The starting design is a 94-residue minibinder that lies along a strand of its target, an alpha/beta fold hydrolase from Actinomycetes. Every structure and outcome here is computed, not measured.

Target: AERHPDLVAALVLTGVTTTTPREVQWITRDVGRLFPPEWARFRAGAPEADGDGSLVDAYARLLADDDPAVREKAALDWCEWEDSHVNLGPEPRHRLVAATPEFRMCFARLVTHYWRHAAWRAEGELLSGVAEIAHIPAVLIHGRLDVSGPPDIAWQLAQRWPAAQLHIVPGMGHESGGAMGALGVEALDTFAAL

Starting design: GEERVSFYARTRDGIVALSAVEIEGNPGRFIVVLRFSPDPPKLSPKSTYDDVRRLIADDFSVLAVAIVNKDASDFDEVFRLLSSFSGVVVRPRR

This is the structural model for those sequences.
């Protein structure tokens, strides 16, 4: 990561987040307090999970079941849950449920693979590594209503990244668009002119 | 381009894509876009700056954008950097 100064001249980042055990617990259980019926359906899709057991592990096993019907249902259940919390705004732009069954399977297997192991570096590791790139001009764009990846990581990055400008955008969730897209274009125009 | 370039190896066709468009009038500088989407890639070698602007404005599958110097040694490092901020990481394979 430390070799980026001559490679990367500028960055525009939307919805910065990490995949730590804290984030996995948030997204698979704690955030369910905001979406009770949706979480109940999500939980019911993995009935063999122990009470407080890992829903990610349970879904990963279902997604690897020998029966294609079991795998397809698990992928759909996972994607329905994702669609519930990813876009709180009135304008959902991409729906995982509306995607092809093949895409839902790929998405669910990819996400559960990485989240079941919490293989991402700790939150502190991302923040401690920012010094290597803190000179690179950046615009960080984050939705105020992003309950899937709350803005605290983006805020902490901005505190350690003097060349970065953070926008927390009212009324927007995790997926970009609208005002977030407009900010991204403005940032691109600025950086491309340098 | 090539599946073995510096980004997305074939973990899932069309799901994670790194695309680069050279900035007209500024040779050696590229706009690099990381997307996570079931849709086919929307940028091509014929894409213009305006095409990239429309994509960023309208396509909510764009995760990150970088301005990159073409004399840089490895787009794989760009892929790793951009992926580290998105929370949905697909390790490049090749």
């Amino acid at each position: 990561a430390e070799r980026h100064p001559d490679l990367v001249a500028a960055l525009v980042l939307t919805g910065v987040t990490t995949t730590t055990p804290r984030e996995v617990q948030w997204i698979t259980r704690d955030v369910g307090r905001l979406f009770p019926p949706e979480w109940a359906r999500f939980r019911a899709g993995a009935p063999e999970a122990d009470g407080d057991g890992s829903l990610v592990d349970a879904y990963a096993r279902l997604l690897a079941d020998d029966d294609p019907a079991v795998r397809e249902k698990a992928a759909l259940d996972w994607c329905e849950w994702e669609d519930s919390h990813v876009n709180l705004g009135p304008e959902p732009r991409h729906r995982l449920v509306a995607a092809t069954p093949e895409f839902r399977m790929c998405f669910a297997r990819l996400v559960t693979h990485y989240w079941r192991h919490a293989a991402w570096r700790a939150e502190g590791e991302l923040l401690s590594g920012v010094a290597e790139i803190a000179h690179i001009p950046a615009v960080l764009i984050h939705g105020r209503l992003d309950v899937s990846g709350p803005p605290d990581i983006a805020w902490q990055l901005a505190q350690r990244w003097p060349a970065a400008q953070l926008h927390i955008v009212p009324g927007m969730g995790h997926e970009s668009g609208g005002a977030m897209g407009a900010l991204g274009v403005e940032a691109l125009d600025t950086f491309a002119a340098l | 381009g090539e599946e073995r370039v510096s980004f997305y190896a074939r973990t899932r066709d069309g799901i994670v894509a790194l695309s680069a468009v050279e900035i007209e009038g500024n040779p050696g500088r590229f706009i690099v876009v990381l997307r996570f989407s079931p849709d086919p890639p929307k940028l091509s070698p014929k894409s213009t700056y305006d095409d990239v602007r429309r994509l960023i404005a309208d396509d909510f599958s764009v995760l990150a954008v970088a301005i990159v110097n073409k004399d840089a040694s490895d787009f794989d490092e760009v892929f790793r950097l951009l992926s580290s901020f998105s929370g949905v990481v697909v390790r490049p394979r090749r």

The binder's fourth strand pairs with the target through backbone hydrogen bonds, V65 to target V12, I67 to A9 and A10, and N69 to L7. The binder's first helix rests Y49, R53 and I56 against the target helix bearing V185, L188 and D189. Its second helix sets L81 and F85 into a hydrophobic patch around target I133, while binder I15, F36 and P38 cover the target helix running through F103 to L110.

Each mutant is compared with the parent, the best design so far, and all edits are to the binder.

Is the A72V, F85L mutant predicted to strengthen or weaken binding to the target?

Prediction: It weakens it. The F85 ring reaches target L13, V16, L126, I133, L157 and W161, and its backbone hydrogen-bonds to T17. Leucine keeps only I133. Loop position 72 makes no lasting contact either way, so an underfilled pocket is the likelier cause.

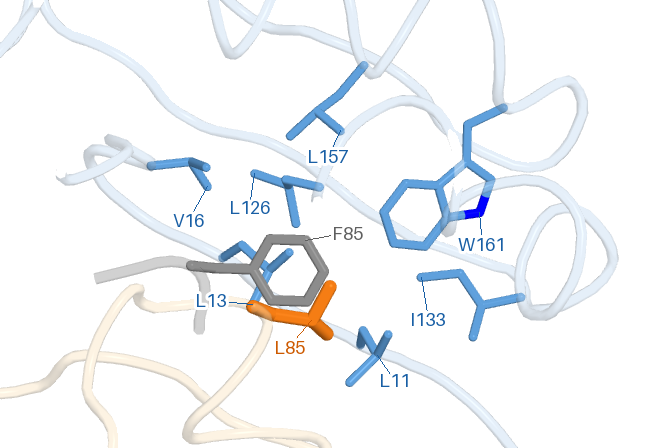
F85L among target L13, V16, L126, I133, L157 and W161, with the old side chain gray, the new one orange and the target blue. Dashes in these pictures mark polar contacts in a single prediction; the text counts only contacts that most of the models share.

Is the A66E mutant expected to be a stronger binder?

Prediction: No, it is far weaker. A66, in the pairing strand, only grazes target V8, A10 and L11, and with glutamate the binder cannot be placed reliably. A long, charged side chain probably fits poorly in this close, nonpolar space.

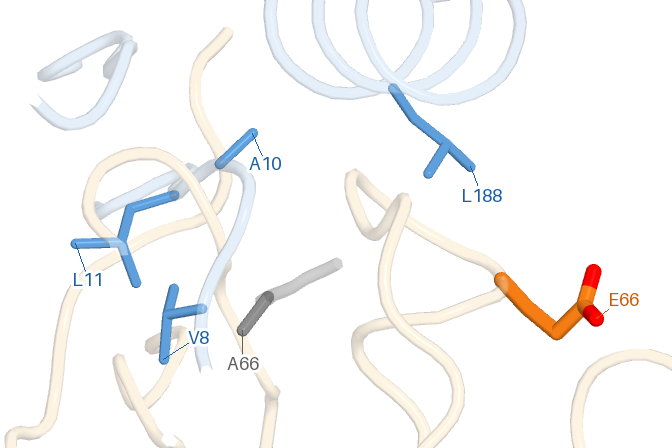
A66E near target V8, A10 and L11, with the mutant laid onto the parent's pose.

Is the E77P, V89L mutant predicted to bind less well than the parent?

Prediction: No, it binds better. In the second helix, E77 leans on target L7, and proline touches R3 as well. Loop residue 89 just brushes target Y114 before and after. Proline may help by stiffening the backbone, but the edits are not tested apart. Both are carried into the new parent.

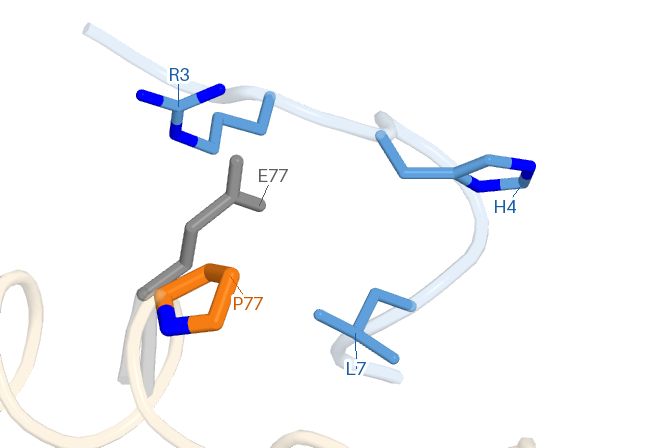
E77P beside target R3, H4 and L7.

Do R53K and D59E together strengthen or weaken predicted binding?

Prediction: They weaken it. Lysine preserves the salt bridge from the first helix to target D189 and still touches V185, but lacks arginine's packing against D189. Binder I56 also loses target L188. Loop residue E59 gains a backbone hydrogen bond to target S176. Arginine's broad, flat tip may suit this spot better, though either edit could be responsible.

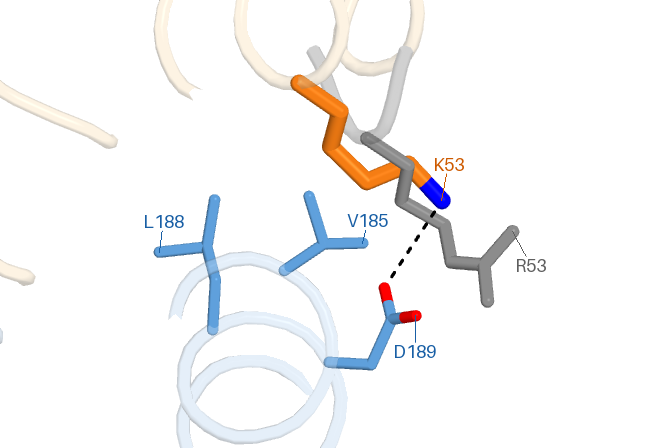
R53K with target V185, L188 and D189.

Is the D13P, V88L mutant modelled as a stronger binder?

Prediction: No, it binds about as well. Both positions lie in loops at the fringe. Residue 13 trades a faint touch on target L110 for one on C106, and residue 88 gives up its light contact with target V111 and Y114. Little is at stake, and the parent stays.

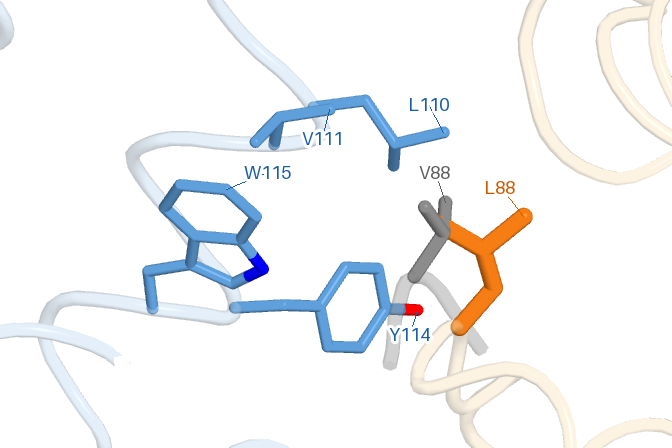
V88L near target L110, V111, Y114 and W115.

Is the R29I, G87V mutant expected to bind less well than the parent?

Prediction: Yes, far less well. R29, on the third strand, hydrogen-bonds to the backbone of target L194, which isoleucine's side chain cannot do. The backbone of G87 hydrogen-bonds to target T17 and W115, whereas valine merely rests against W115. Glycine may permit a loop shape that a branched residue resists. Each edit removes polar contacts, so the blame cannot be assigned to one.

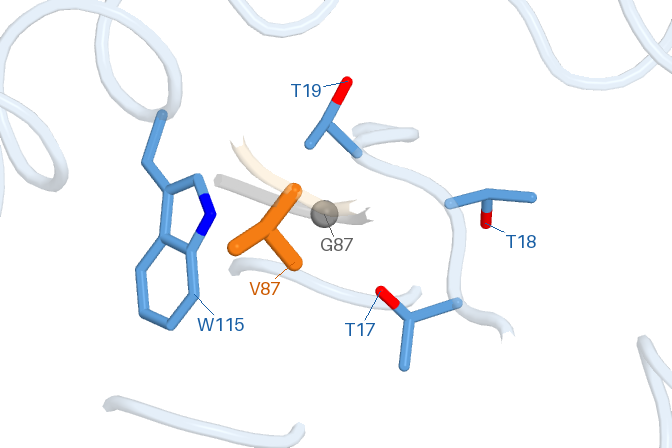
G87V beside target T17, T18, T19 and W115.

Is V78Y predicted to strengthen or weaken binding?

Prediction: It weakens it. V78, on the second helix, sits against target L7, and tyrosine reaches V8 too. However, binder I67 loses target A10, and binder V68 moves from L7 to V8. The larger ring seems to disturb the neighbouring strand's fit, so more contact at one position need not help.

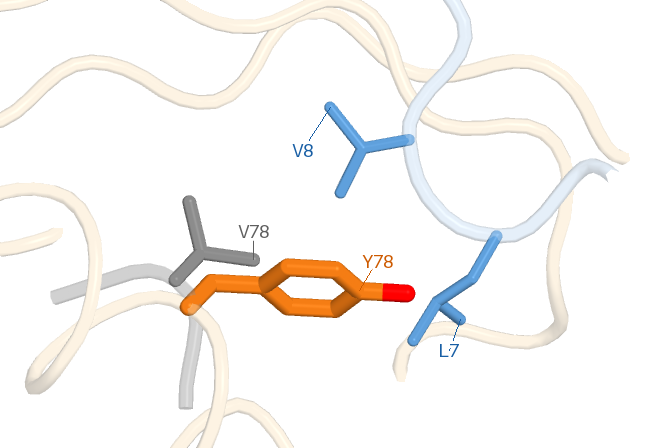
V78Y against target L7 and V8.

Is the I23N, D59Q mutant a stronger predicted binder?

Prediction: No, it binds about as well. Loop residue I23 rests on target A192, which asparagine hardly reaches. Glutamine at 59 settles against target S176 and G181, where aspartate only skims S176, and binder R53 slips off target V185. Gains and losses may cancel, and neither edit is kept.

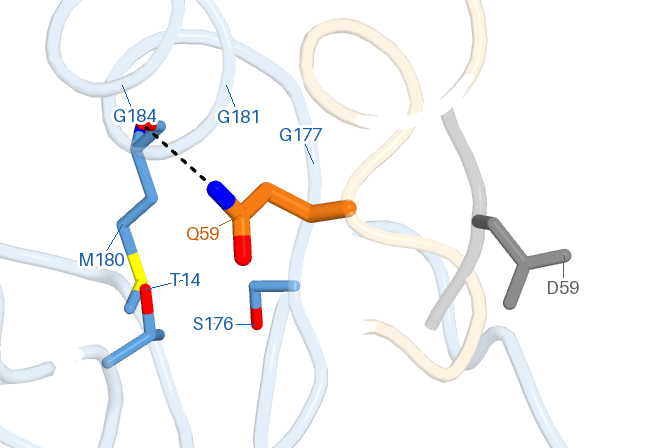
D59Q near target S176, G177 and G181, with the parent laid onto the mutant's pose.

Is the F60P mutant predicted to bind less well than the parent?

Prediction: No, it binds better. In this parent, loop residue F60 makes only glancing contact with target S176. Proline nestles against target R93 and E175 and forms a backbone-to-backbone hydrogen bond with S176. Its ring restricts the main chain, plausibly holding the loop in position for that bond. F60P joins the parent.

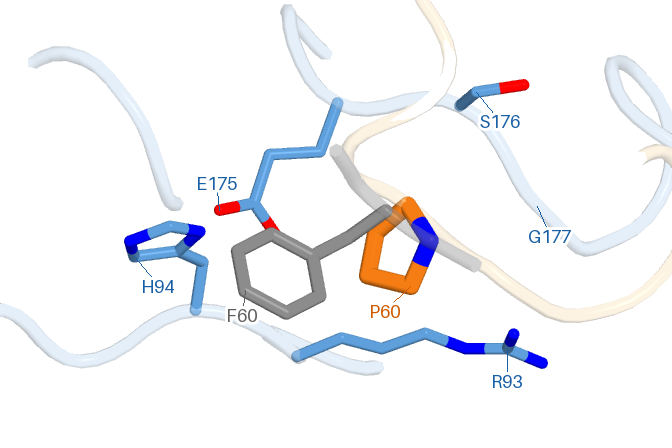
F60P beside target R93, E175 and S176.

Do P38E and F85I together strengthen or weaken predicted binding?

Prediction: They weaken it. Loop residue 38 stays against target F103. Isoleucine at 85 keeps only target L13 and I133 and loses the backbone bond to T17, while binder L81 loses target L11. As with leucine, a smaller aliphatic side chain appears unable to replace the ring, although this mutant alone cannot clear P38E.

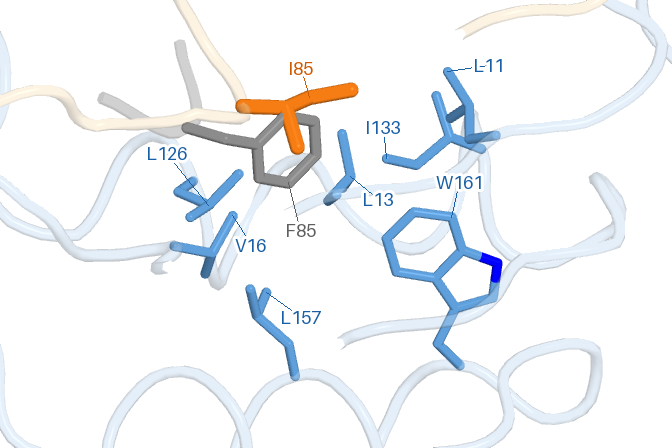
F85I among target L13, V16, L126, I133, L157 and W161.

Is the I67V mutant expected to be a stronger binder?

Prediction: No, it binds about as well. Valine retains the backbone bonds to target A9 and A10 and the packing on those residues and F191, though binder I56 loses target L188. Both side chains are beta-branched and suit a strand, so isoleucine's extra carbon seems dispensable. The parent keeps I67.

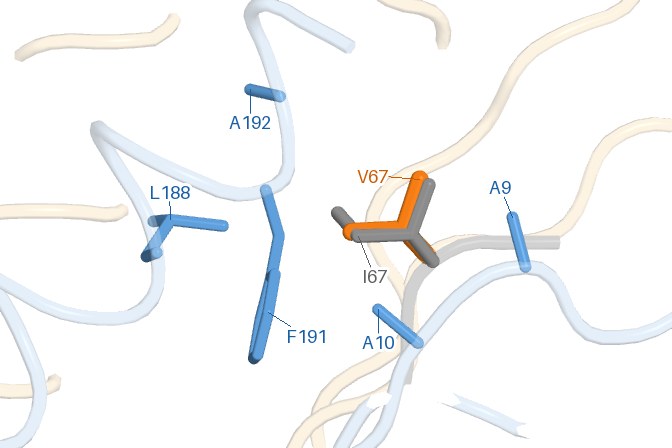
I67V against target A9, A10 and F191.

Is the V90Y, R94Y mutant modelled as binding less well than the parent?

Prediction: No, about equally well. Both edits fall in the binder's tail. Residue 90 only skirts target Y114 and R121 in either form, and residue 94 finds no stable partner. Binder F36 picks up target H94, L96 and F103 without evident benefit, and the tyrosines are not kept.

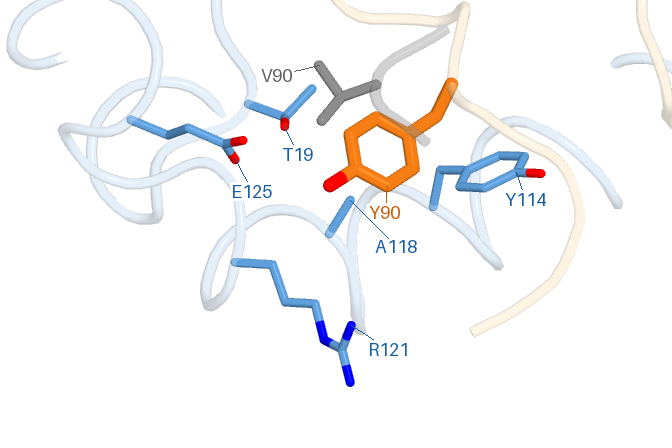
V90Y near target Y114 and R121.

Is the F36P, N69K mutant predicted to strengthen or weaken binding?

Prediction: It weakens it. F36, on the third strand, packs against target F107, and proline loses that contact. Binder I15 also leaves target F103. Lysine at 69 keeps the backbone bond to target L7, which makes position 36 the stronger suspect.

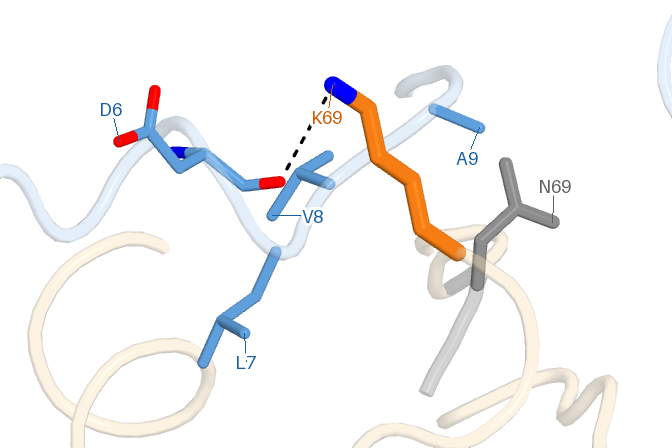
N69K beside target D6, L7, V8 and A9.

Is the L81A mutant a stronger predicted binder?

Prediction: No, it is far weaker. L81 reaches from the second helix to target L11 and I133, and alanine is too short to hold either. Binder F85 also loses target L157 and its backbone bond to T17. The leucine apparently both covers its own hydrophobic site and helps seat the ring one turn along.

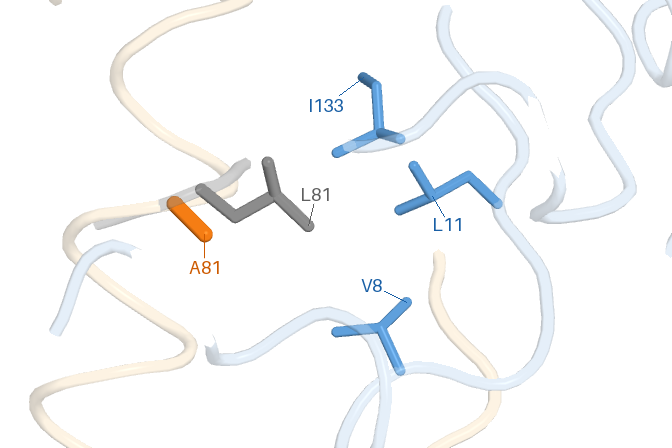
L81A facing target V8, L11 and I133.

Is P38E on its own expected to bind less well than the parent?

Prediction: No, about as well. Glutamate stays on target F103 and adds a hydrogen bond to T100, perhaps worth little where water can compete. It is not carried forward. Its tolerance here points to F85I as the costly edit in the earlier pair.

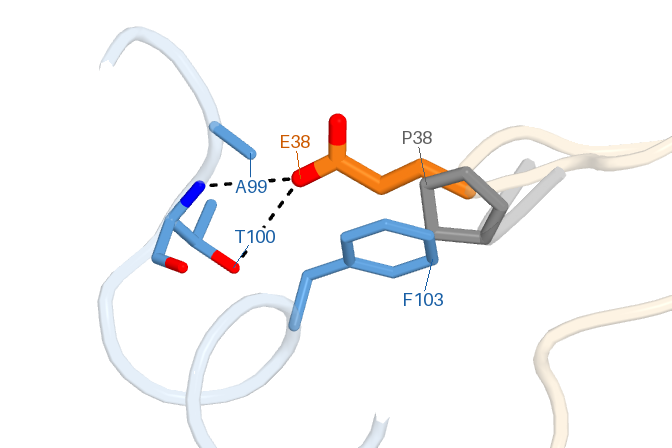
P38E near target A99, T100 and F103.

Do L81A and V88L together strengthen or weaken predicted binding?

Prediction: They weaken it greatly. A81 again lacks target L11 and I133, and binder F85 again loses target L157 and T17. The binder shifts, and residue 88 moves from target V111 to V16. L81A alone is enough for a large loss, and the longer loop side chain does not rescue it.

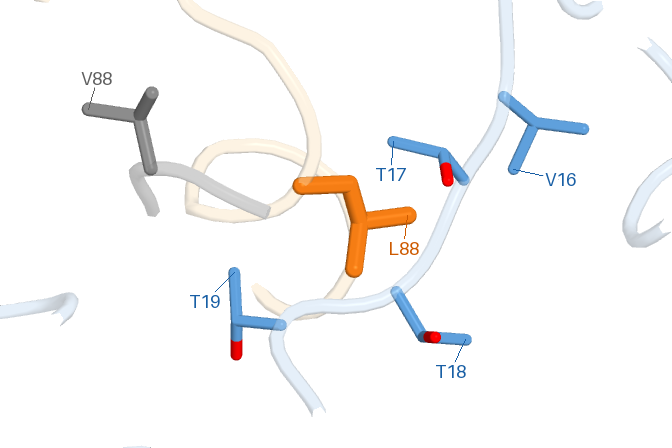
V88L near target V16, T17, T18 and T19, with the parent laid onto the mutant's pose.

Is F36P on its own modelled as a stronger binder?

Prediction: No, it is weaker. The contact with target F107 disappears, and binder I15 again loses target F103, so this edit can account for the earlier loss with N69K. Proline removes an aromatic surface and also lacks the backbone NH that strands use for pairing. Either could matter.

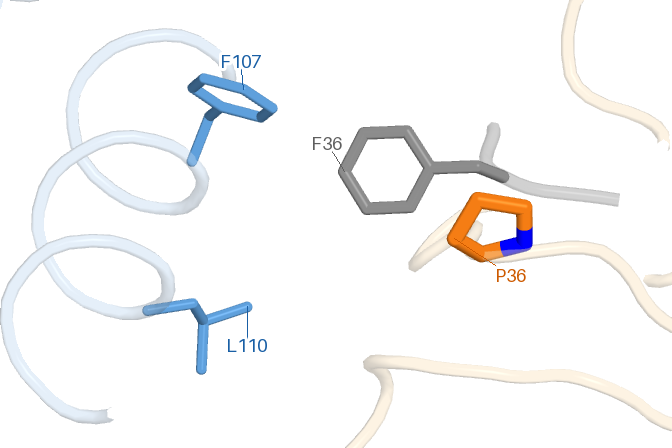
F36P facing target F107 and L110.

Is the D58E, N69K mutant predicted to bind less well than the parent?

Prediction: No, about as well. D58, in the first helix, has a backbone hydrogen bond to target R93 that is absent with glutamate. K69 keeps its backbone bond to target L7 and lies along L7, V8 and A9, while binder V68 and V78 lose L7. Contacts are reshuffled with no clear gain, and the parent stays.

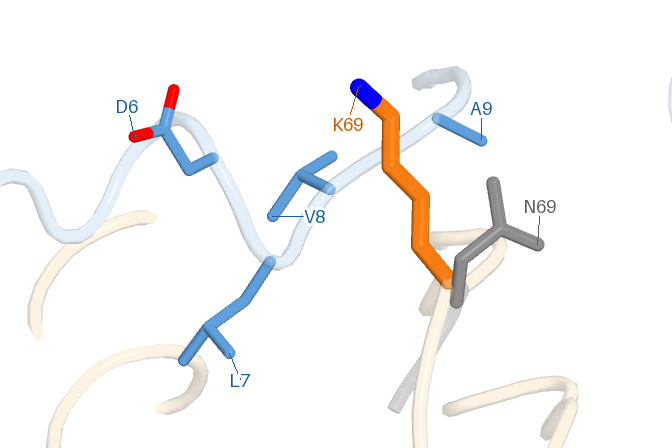
N69K alongside target L7, V8 and A9.

The best design overall carries F60P, E77P and V89L. It is predicted to bind better than the starting design, and its interface is modelled with confidence.

Final design: GEERVSFYARTRDGIVALSAVEIEGNPGRFIVVLRFSPDPPKLSPKSTYDDVRRLIADDPSVLAVAIVNKDASDFDPVFRLLSSFSGVLVRPRR

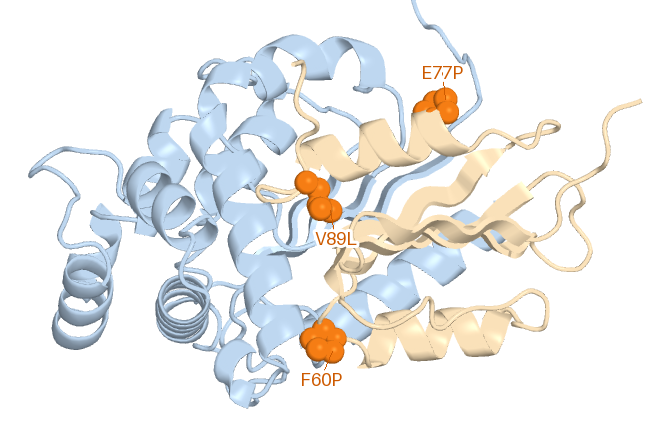
The final complex, with the target pale blue, the binder pale orange and the side chains that differ from the start as orange spheres.

The predictions favor a binder that pairs a strand with the target from L7 to T14 and packs hydrophobic side chains around it. Along that strand, they favor small alanine over glutamate at binder position 66, and accept isoleucine or valine at 67. The patch around target I133 is best served by leucine at 81 and phenylalanine at 85, and target F107 by phenylalanine at 36. Valine at 78 fares better than bulky tyrosine.

Among the polar contacts, the predictions favor proline at binder position 60, bonded through its backbone to target S176. They also support keeping R53 against target D189, R29 at the target's C-terminus and G87 beside target W115, and adopting P77 with L89, though these rest on paired edits. Binder positions 13, 38, 90 and 94 tolerate the changes tried. The things to avoid are shrinking the hydrophobic anchors, putting proline at 36, and crowding the paired strand with charge at 66 or bulk at 78.